Side-chain changes in a minibinder against a DUF1330 protein

The surface covered by the binder is a mostly helical patch on a bacterial DUF1330 domain-containing protein, where alanine, leucine and isoleucine side chains lie among lysines, glutamates and glutamines.

Target sequence: MPKAYWVGAHMTVKDPEKLNAYAKLAAQASAKHGGVVLARGGVGAGKVLSLEGFDQSRVAVTEFPSMKHAIDCFNSEEYQASMKILDGGVERDVFIVEGLE

Starting minibinder, 92 residues: STEEEKKIQAIVEELWPQLEKLFDEWQKKEGKNYEISPDEEKIAKTLIKILLENKKERQGLNEKNAEKIKSEVKEIVLNFLKELADPDVQPN

Predicted structure:
């Protein structure tokens, strides 16, 4: 069963306290559904190199055991509450891509 | 409705002191002394309200299930408070 990769990119932080609260809740949801962080960092930490397009300030990649696990995390009570807490605290892209294996 | 909002808010006010006590007990056990800021308290109370509203929509909120729902909400919010005291957790 292929893994799934939850990617957060193109982040602009509008409200750091909302983002911090969101992150704490999202971490609970991720852990409950088998999420494992594979990469996390920003340009300032030297962990992101932007080659083309917009400079990335903060990027995260979380691996889930399957697309279903990632979707269940998104639909979970904890994650959905985190989105309400975040409410305009960032602008970003978040998506899930299925792995090859 | 305004009456539904008042009922939810009353439960928020009931649960918050219980969560503060649980968090303080956990902190003493772990040797921590994190002080919850006014903004963090406001966010935590908003979280309690959101979770109560969601559970009410999904399964109703009545005398039969009220204590189970309160217990579930307290568990989620207590874990949130514990994560505030541990800066190693990073956002996705």
């Amino acid at each position: 069963m292929p893994k799934a990769y939850w990617v957060g990119a193109h982040m602009t932080v509008k409200d750091p306290e909302k983002l911090n609260a969101y992150a704490k809740l999202a971490a609970q949801a991720s852990a409950k559904h088998g999420g494992v962080v594979l990469a996390r960092g920003g340009v300032g930490a030297g962990k992101v190199l932007s080659l083309e397009g917009f400079d990335q300030s903060r990027v995260a990649v979380t691996e889930f055991p399957s697309m279903k696990h990632a979707i269940d995390c998104f639909n979970s009570e904890e994650y959905q509450a985190s989105m309400k807490i975040l409410d305009g605290g960032v602008e970003r892209d978040v998506f899930i891509v299925e792995g090859l294996e | 409705s305004t009456e539904e909002e008042k009922k939810i808010q009353a439960i928020v006010e009931e649960l918050w002191p219980q969560l503060e006590k649980l968090f303080d007990e956990w902190q003493k056990k772990e040797g921590k002394n994190y002080e919850i800021s006014p903004d963090e308290e406001k966010i935590a109370k908003t979280l309690i309200k959101i979770l109560l509203e969601n559970k009410k929509e999904r399964q109703g909120l009545n005398e039969k299930n009220a204590e189970k729902i309160k217990s579930e909400v307290k568990e989620i919010v207590l874990n949130f408070l514990k994560e505030l005291a541990d800066p190693d957790v990073q956002p996705n």

Nothing was tested at the bench, so every structure and every effect on binding is a model's prediction. Each trial was built on and compared with the current lead, which at first was the starting design.

Trial 1, Asp39Glu in the binder's second helix, left predicted binding about the same. Both acids lay against target Glu17, so lengthening the side chain did not relieve the pairing of negative charges. Asp39 was retained.

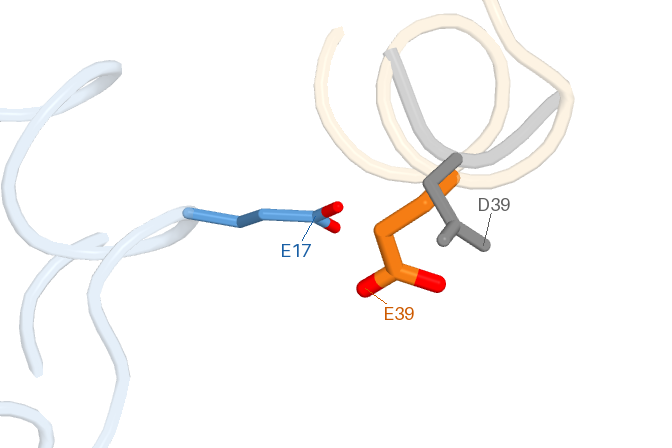
Asp39Glu beside target Glu17, with the old side chain gray, the new one orange and the target's residues blue. The close-ups each come from a single predicted structure, whose polar contacts are dashed; the text follows the consensus of the predictions, so the two can differ.

In trial 2, Phe80Asn in the third helix was predicted to diminish binding greatly. The phenylalanine ring had rested on target Ala21, Lys24 and Leu25, whereas the variant could not be placed reliably. A small polar amide was probably a poor substitute on this largely nonpolar surface. Phe80 stayed.

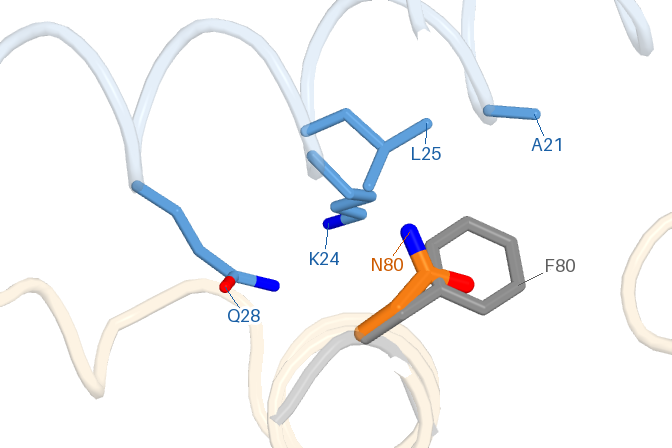
Phe80Asn laid onto the earlier pose, with target Ala21, Lys24, Leu25 and Gln28.

With Asn54Ile in the second helix, trial 3 was predicted to bind much more tightly. Asparagine had hydrogen-bonded to target Lys84; isoleucine instead nestled among target Glu77, Gln80, Ala81 and Lys84. Binder Leu51 and Arg58 gained contact with target Ala81 and Glu77, respectively, while binder Ile43 left target Ala21 and Ile85. The alanine and the carbon stems of its polar neighbors apparently formed a good seat for a hydrophobic side chain. This became the current lead.

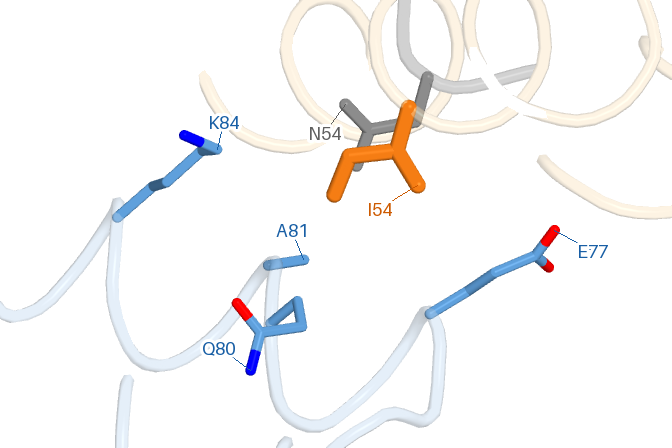
Asn54Ile among target Glu77, Gln80, Ala81 and Lys84.

Trial 4, Gln90Glu in the binder's C-terminal loop, was computed to be neutral. Glutamine had only grazed target Ala23, Arg40 and Val43, and glutamate formed a salt bridge with that arginine. An ion pair on a loop may gain little over contact with water. The change was not kept.

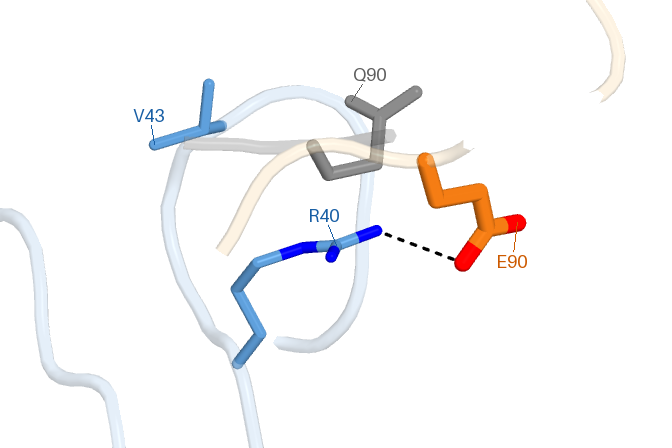
Gln90Glu with target Arg40 and Val43.

Trial 5 combined Ile43Met, Ile54Ser and Arg58Thr in the second helix, and predicted binding was far weaker. In the current lead, Ile43 touched target Glu17, Ile54 filled the site around target Ala81, and Arg58 lay along target Glu77 while hydrogen-bonding to the backbone of target Asn75. The variant had no dependable pose and was dropped. Shortening binder residues 54 and 58 plausibly removed support, but no single change could be blamed.

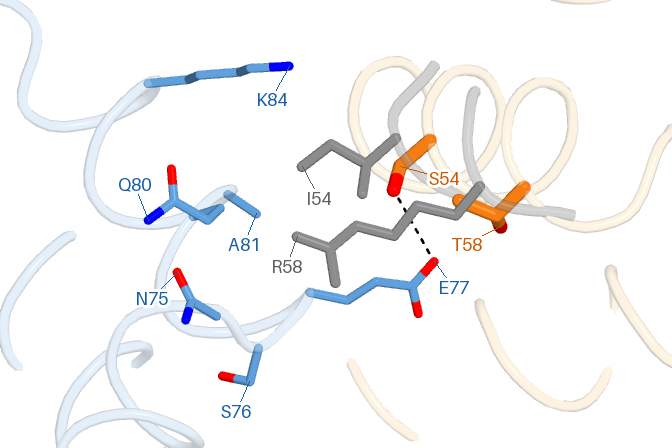
Ile54Ser and Arg58Thr with target Asn75, Ser76, Glu77, Gln80, Ala81 and Lys84.

The loop change Gln90Pro, in trial 6, was predicted to be very harmful. Proline pressed against target Arg40, which glutamine had only brushed, and the binder shifted on the target. Its ring may have restricted the loop's backbone, although the local contact did not explain so large a loss. Gln90 remained.

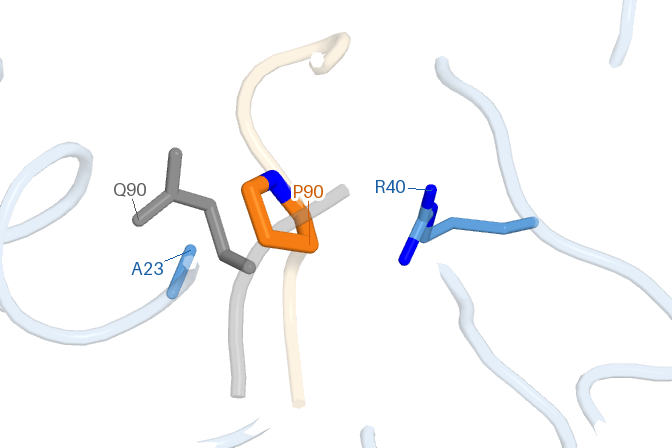
Gln90Pro with target Ala23 and Arg40, the old binder laid onto the new pose.

Trial 7 put Gln90Asp at the same position and was predicted to bind about as well as the current lead. Aspartate replaced the glancing contacts with close contact and a salt bridge to target Arg40. As with glutamate, pairing with this arginine seemed to add little, and the change was set aside.

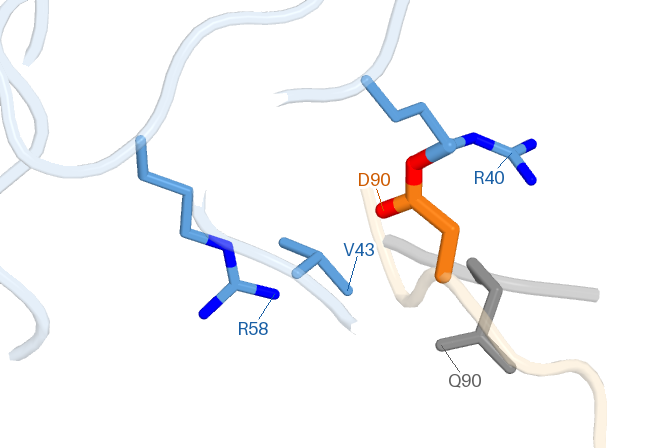
Gln90Asp with the target's Arg40, Val43 and Arg58.

In trial 8, Thr46Ser and Ile50Asp in the second helix, together with Phe80Tyr in the third, were computed to be unfavorable. Serine nearly lost threonine's contact with target Ile85. Aspartate kept target Lys84 but gave up Ala81 and Ile85, although binder Ile43 now reached the latter. Tyrosine preserved the ring's contacts with target Ala21, Lys24 and Leu25. Poorer hydrophobic cover from the second helix was a likely cause, but the changes were not separated. None was kept.

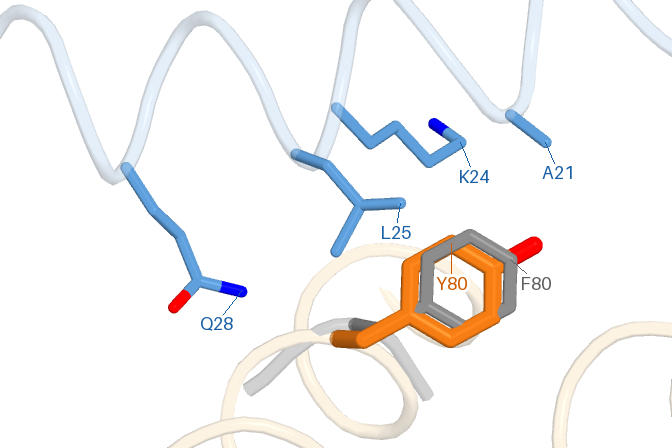
Phe80Tyr with target Ala21, Lys24, Leu25 and Gln28.

Trial 9, Glu83Ala in the third helix, was predicted to boost binding. Glutamate had touched target Lys24, bonded to it through the binder's backbone, and hydrogen-bonded to target Gln28. Alanine kept only the packing against Lys24. The contacts alone did not explain the gain; alanine's preference for helices, or having less charge to strip of water, may have contributed. The variant became the current lead.

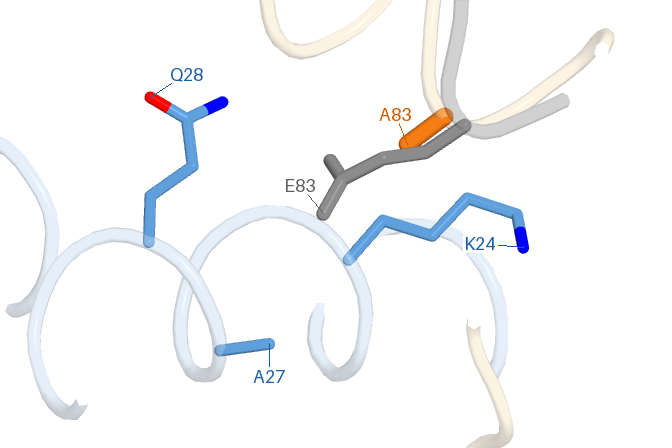
Glu83Ala with target Lys24, Ala27 and Gln28.

One residue along, Leu84Ala was predicted to be harmless in trial 10. Leucine had leaned on target Lys24 and alanine scarcely reached it, suggesting that this contact mattered little. The current lead kept Leu84.

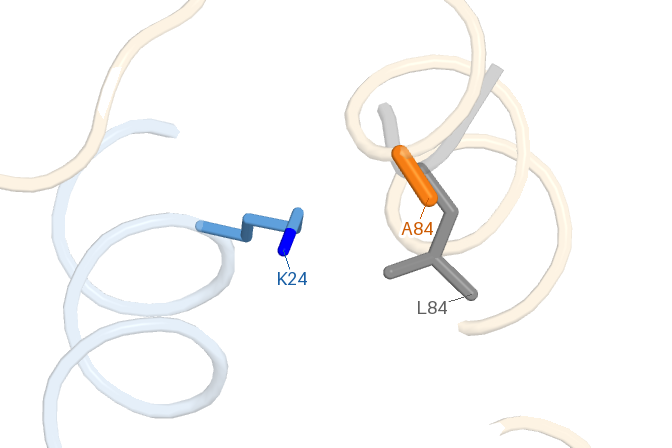
Leu84Ala beside target Lys24.

Trial 11 joined Asp39Ser in the second helix with Val89Phe and Asn92Asp in the C-terminal loop, and predicted binding was stronger. Serine hydrogen-bonded to target Glu17, where aspartate had presented a like charge. Binder residue 89 had no lasting target contact in either form, and residue 92 lost a backbone hydrogen bond to the target's Arg58 and contact with its Ala60. Binder Ile54 slipped off target Lys84, and binder Glu72 no longer sat near target Glu77. Reduced repulsion was a plausible reason, though no change was isolated. All three were carried forward.

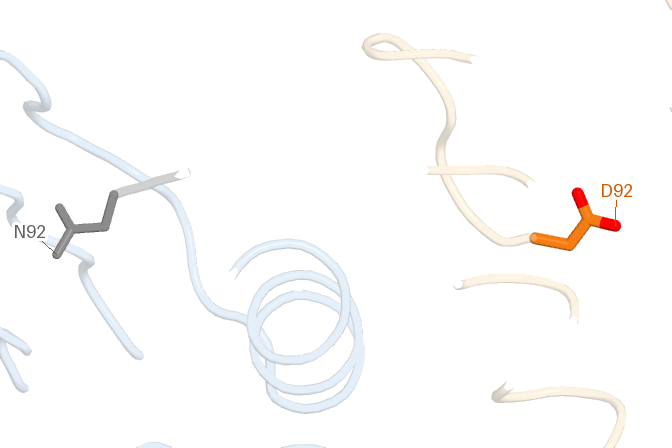
Asn92Asp, the old binder laid onto the new pose, with no target residue close enough to draw.

Predicted binding hardly moved in trial 12, Leu22Glu in the first helix. Neither side chain had a persistent contact with the target, which fit the result. The change was not adopted.

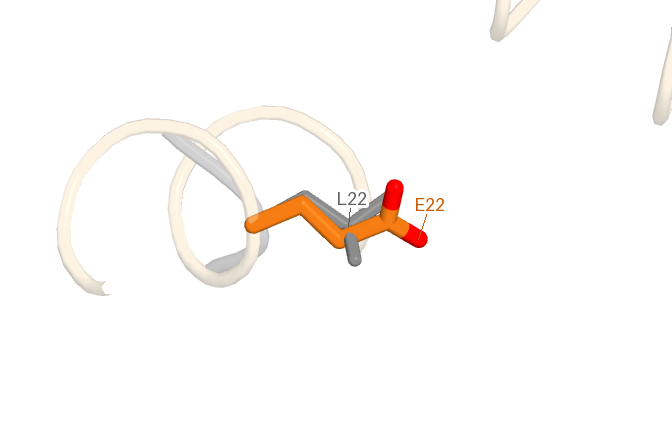
Leu22Glu, with no target residue near enough to show.

Trial 13, Pro87Lys in the C-terminal loop, was computed to be neutral. Neither proline nor lysine engaged the target consistently. Binder Ile54 regained contact with target Lys84 without evident benefit, and the current lead stood.

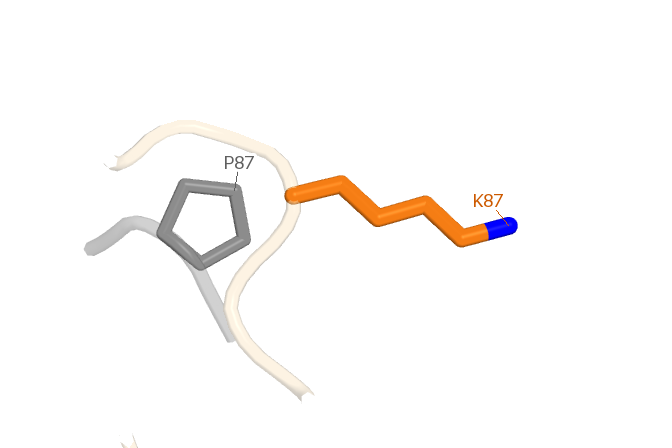
Pro87Lys, with no target residue within drawing range.

For Ile50Tyr in the second helix, trial 14 gave essentially unchanged predicted binding. Tyrosine held on to target Lys84 and Ile85 but lost Ala81, while binder Leu51 touched target Glu77 and binder Glu72 came near that same acid. The ring seemed an adequate source of nonpolar surface, but Ile50 was retained.

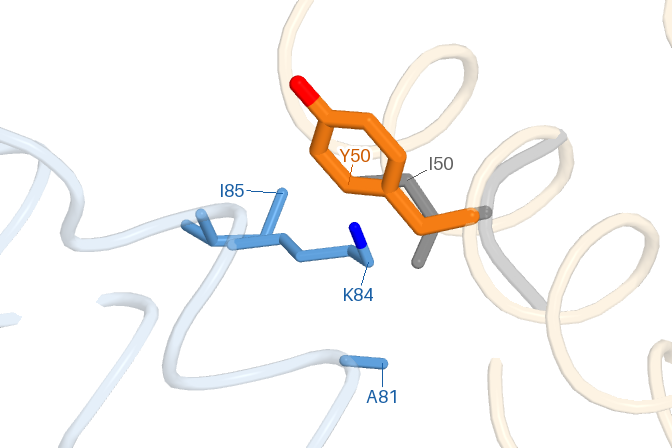
Ile50Tyr with target Ala81, Lys84 and Ile85.

Trial 15, carrying Arg58Leu in the second helix, was predicted to bind more weakly. Leucine still lay against target Glu77 but could not make arginine's hydrogen bond to the backbone of target Asn75. Losing that bond, and a positive charge beside the glutamate, probably outweighed the renewed contact between binder Ile54 and target Lys84. The arginine stayed.

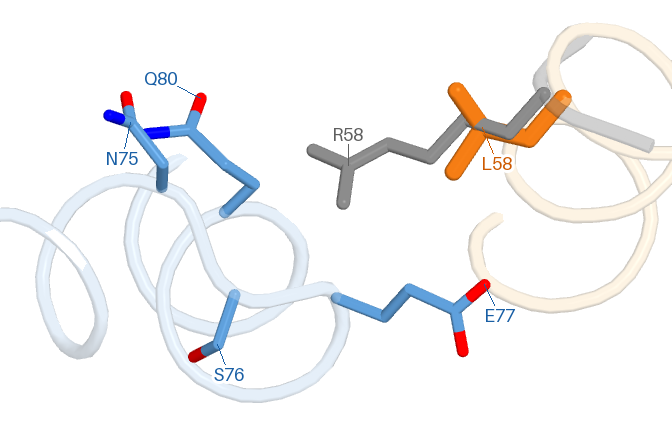
Arg58Leu with target Asn75, Ser76, Glu77 and Gln80.

In trial 16, Ser39Arg in the second helix made little difference to predicted binding. Arginine traded serine's hydrogen bond for packing against target Glu17 and salt bridges to target Asp15 and Glu17, and binder Ile54 again touched target Lys84. The cost of ordering a long, flexible side chain may have offset the attraction. Ser39 was kept.

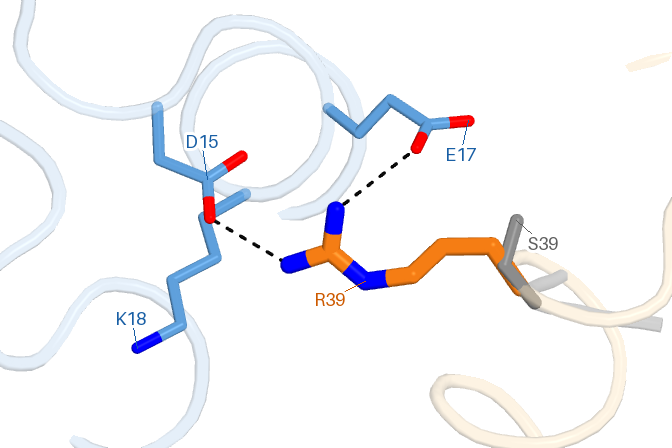
Ser39Arg with target Asp15, Glu17 and Lys18.

Gln59His, in the loop after the second helix, was predicted to be harmless in trial 17. Histidine hydrogen-bonded to target Glu77, which glutamine had only skimmed. Binder Ile54 met target Lys84, but binder Glu72 also approached target Glu77, perhaps cancelling any gain. The current lead was unchanged.

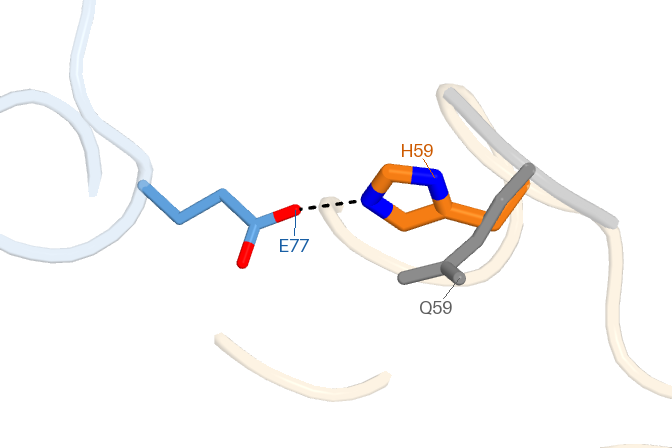
Gln59His beside target Glu77.

Trial 18 made Leu47Met and Leu51Gly in the second helix and Ala83Glu in the third, and was computed to be strongly unfavorable. Binder Leu47 had covered target Leu25 and Ile85, Leu51 had touched target Ala81, and Ala83 had met target Lys24. No trustworthy pose emerged for the variant. Glycine removes a side chain and tends to loosen helices, and the glutamate reversed trial 9, so both may have contributed, but their shares were unresolved. The set was discarded.

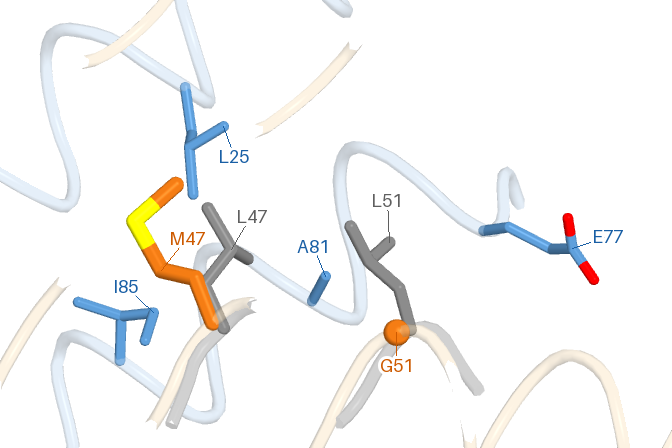
Leu47Met and Leu51Gly with target Leu25, Glu77, Ala81 and Ile85.

The best design overall came from trial 11 and carried Asp39Ser, Asn54Ile, Glu83Ala, Val89Phe and Asn92Asp. Its interface was modelled with confidence, and it was predicted to bind much more tightly than the start.

Final sequence: STEEEKKIQAIVEELWPQLEKLFDEWQKKEGKNYEISPSEEKIAKTLIKILLEIKKERQGLNEKNAEKIKSEVKEIVLNFLKALADPDFQPD

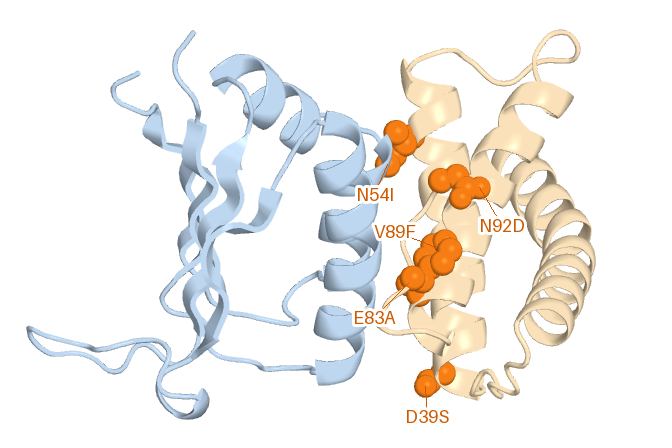
The whole final complex, with the target pale blue, the binder pale orange and side chains that differ from the start as orange spheres.

Against this target, the predictions favored a hydrophobic face spread over the binder's second and third helices. The clearest cases were isoleucine at binder position 54, seated around target Ala81, and an aromatic ring at 80, over target Ala21, Lys24 and Leu25. Binder Ile43, Thr46, Leu47, Ile50 and Leu51 completed the cover of target Leu25, Ala81 and Ile85. These were mostly varied in groups, though position 50 tolerated tyrosine on its own.

At the binder's edges, the predictions favored arginine at 58 to reach the backbone of target Asn75, a small alanine at 83 and, less certainly, a neutral polar or positive residue at 39 opposite target Glu17. Extra salt bridges or hydrogen bonds at the rim brought no clear predicted gain by themselves. The predictions argued against small polar residues at binder positions 54 and 80, leucine at 58, glutamate at 83, proline at 90, and combinations that put aspartate or glycine into the hydrophobic face.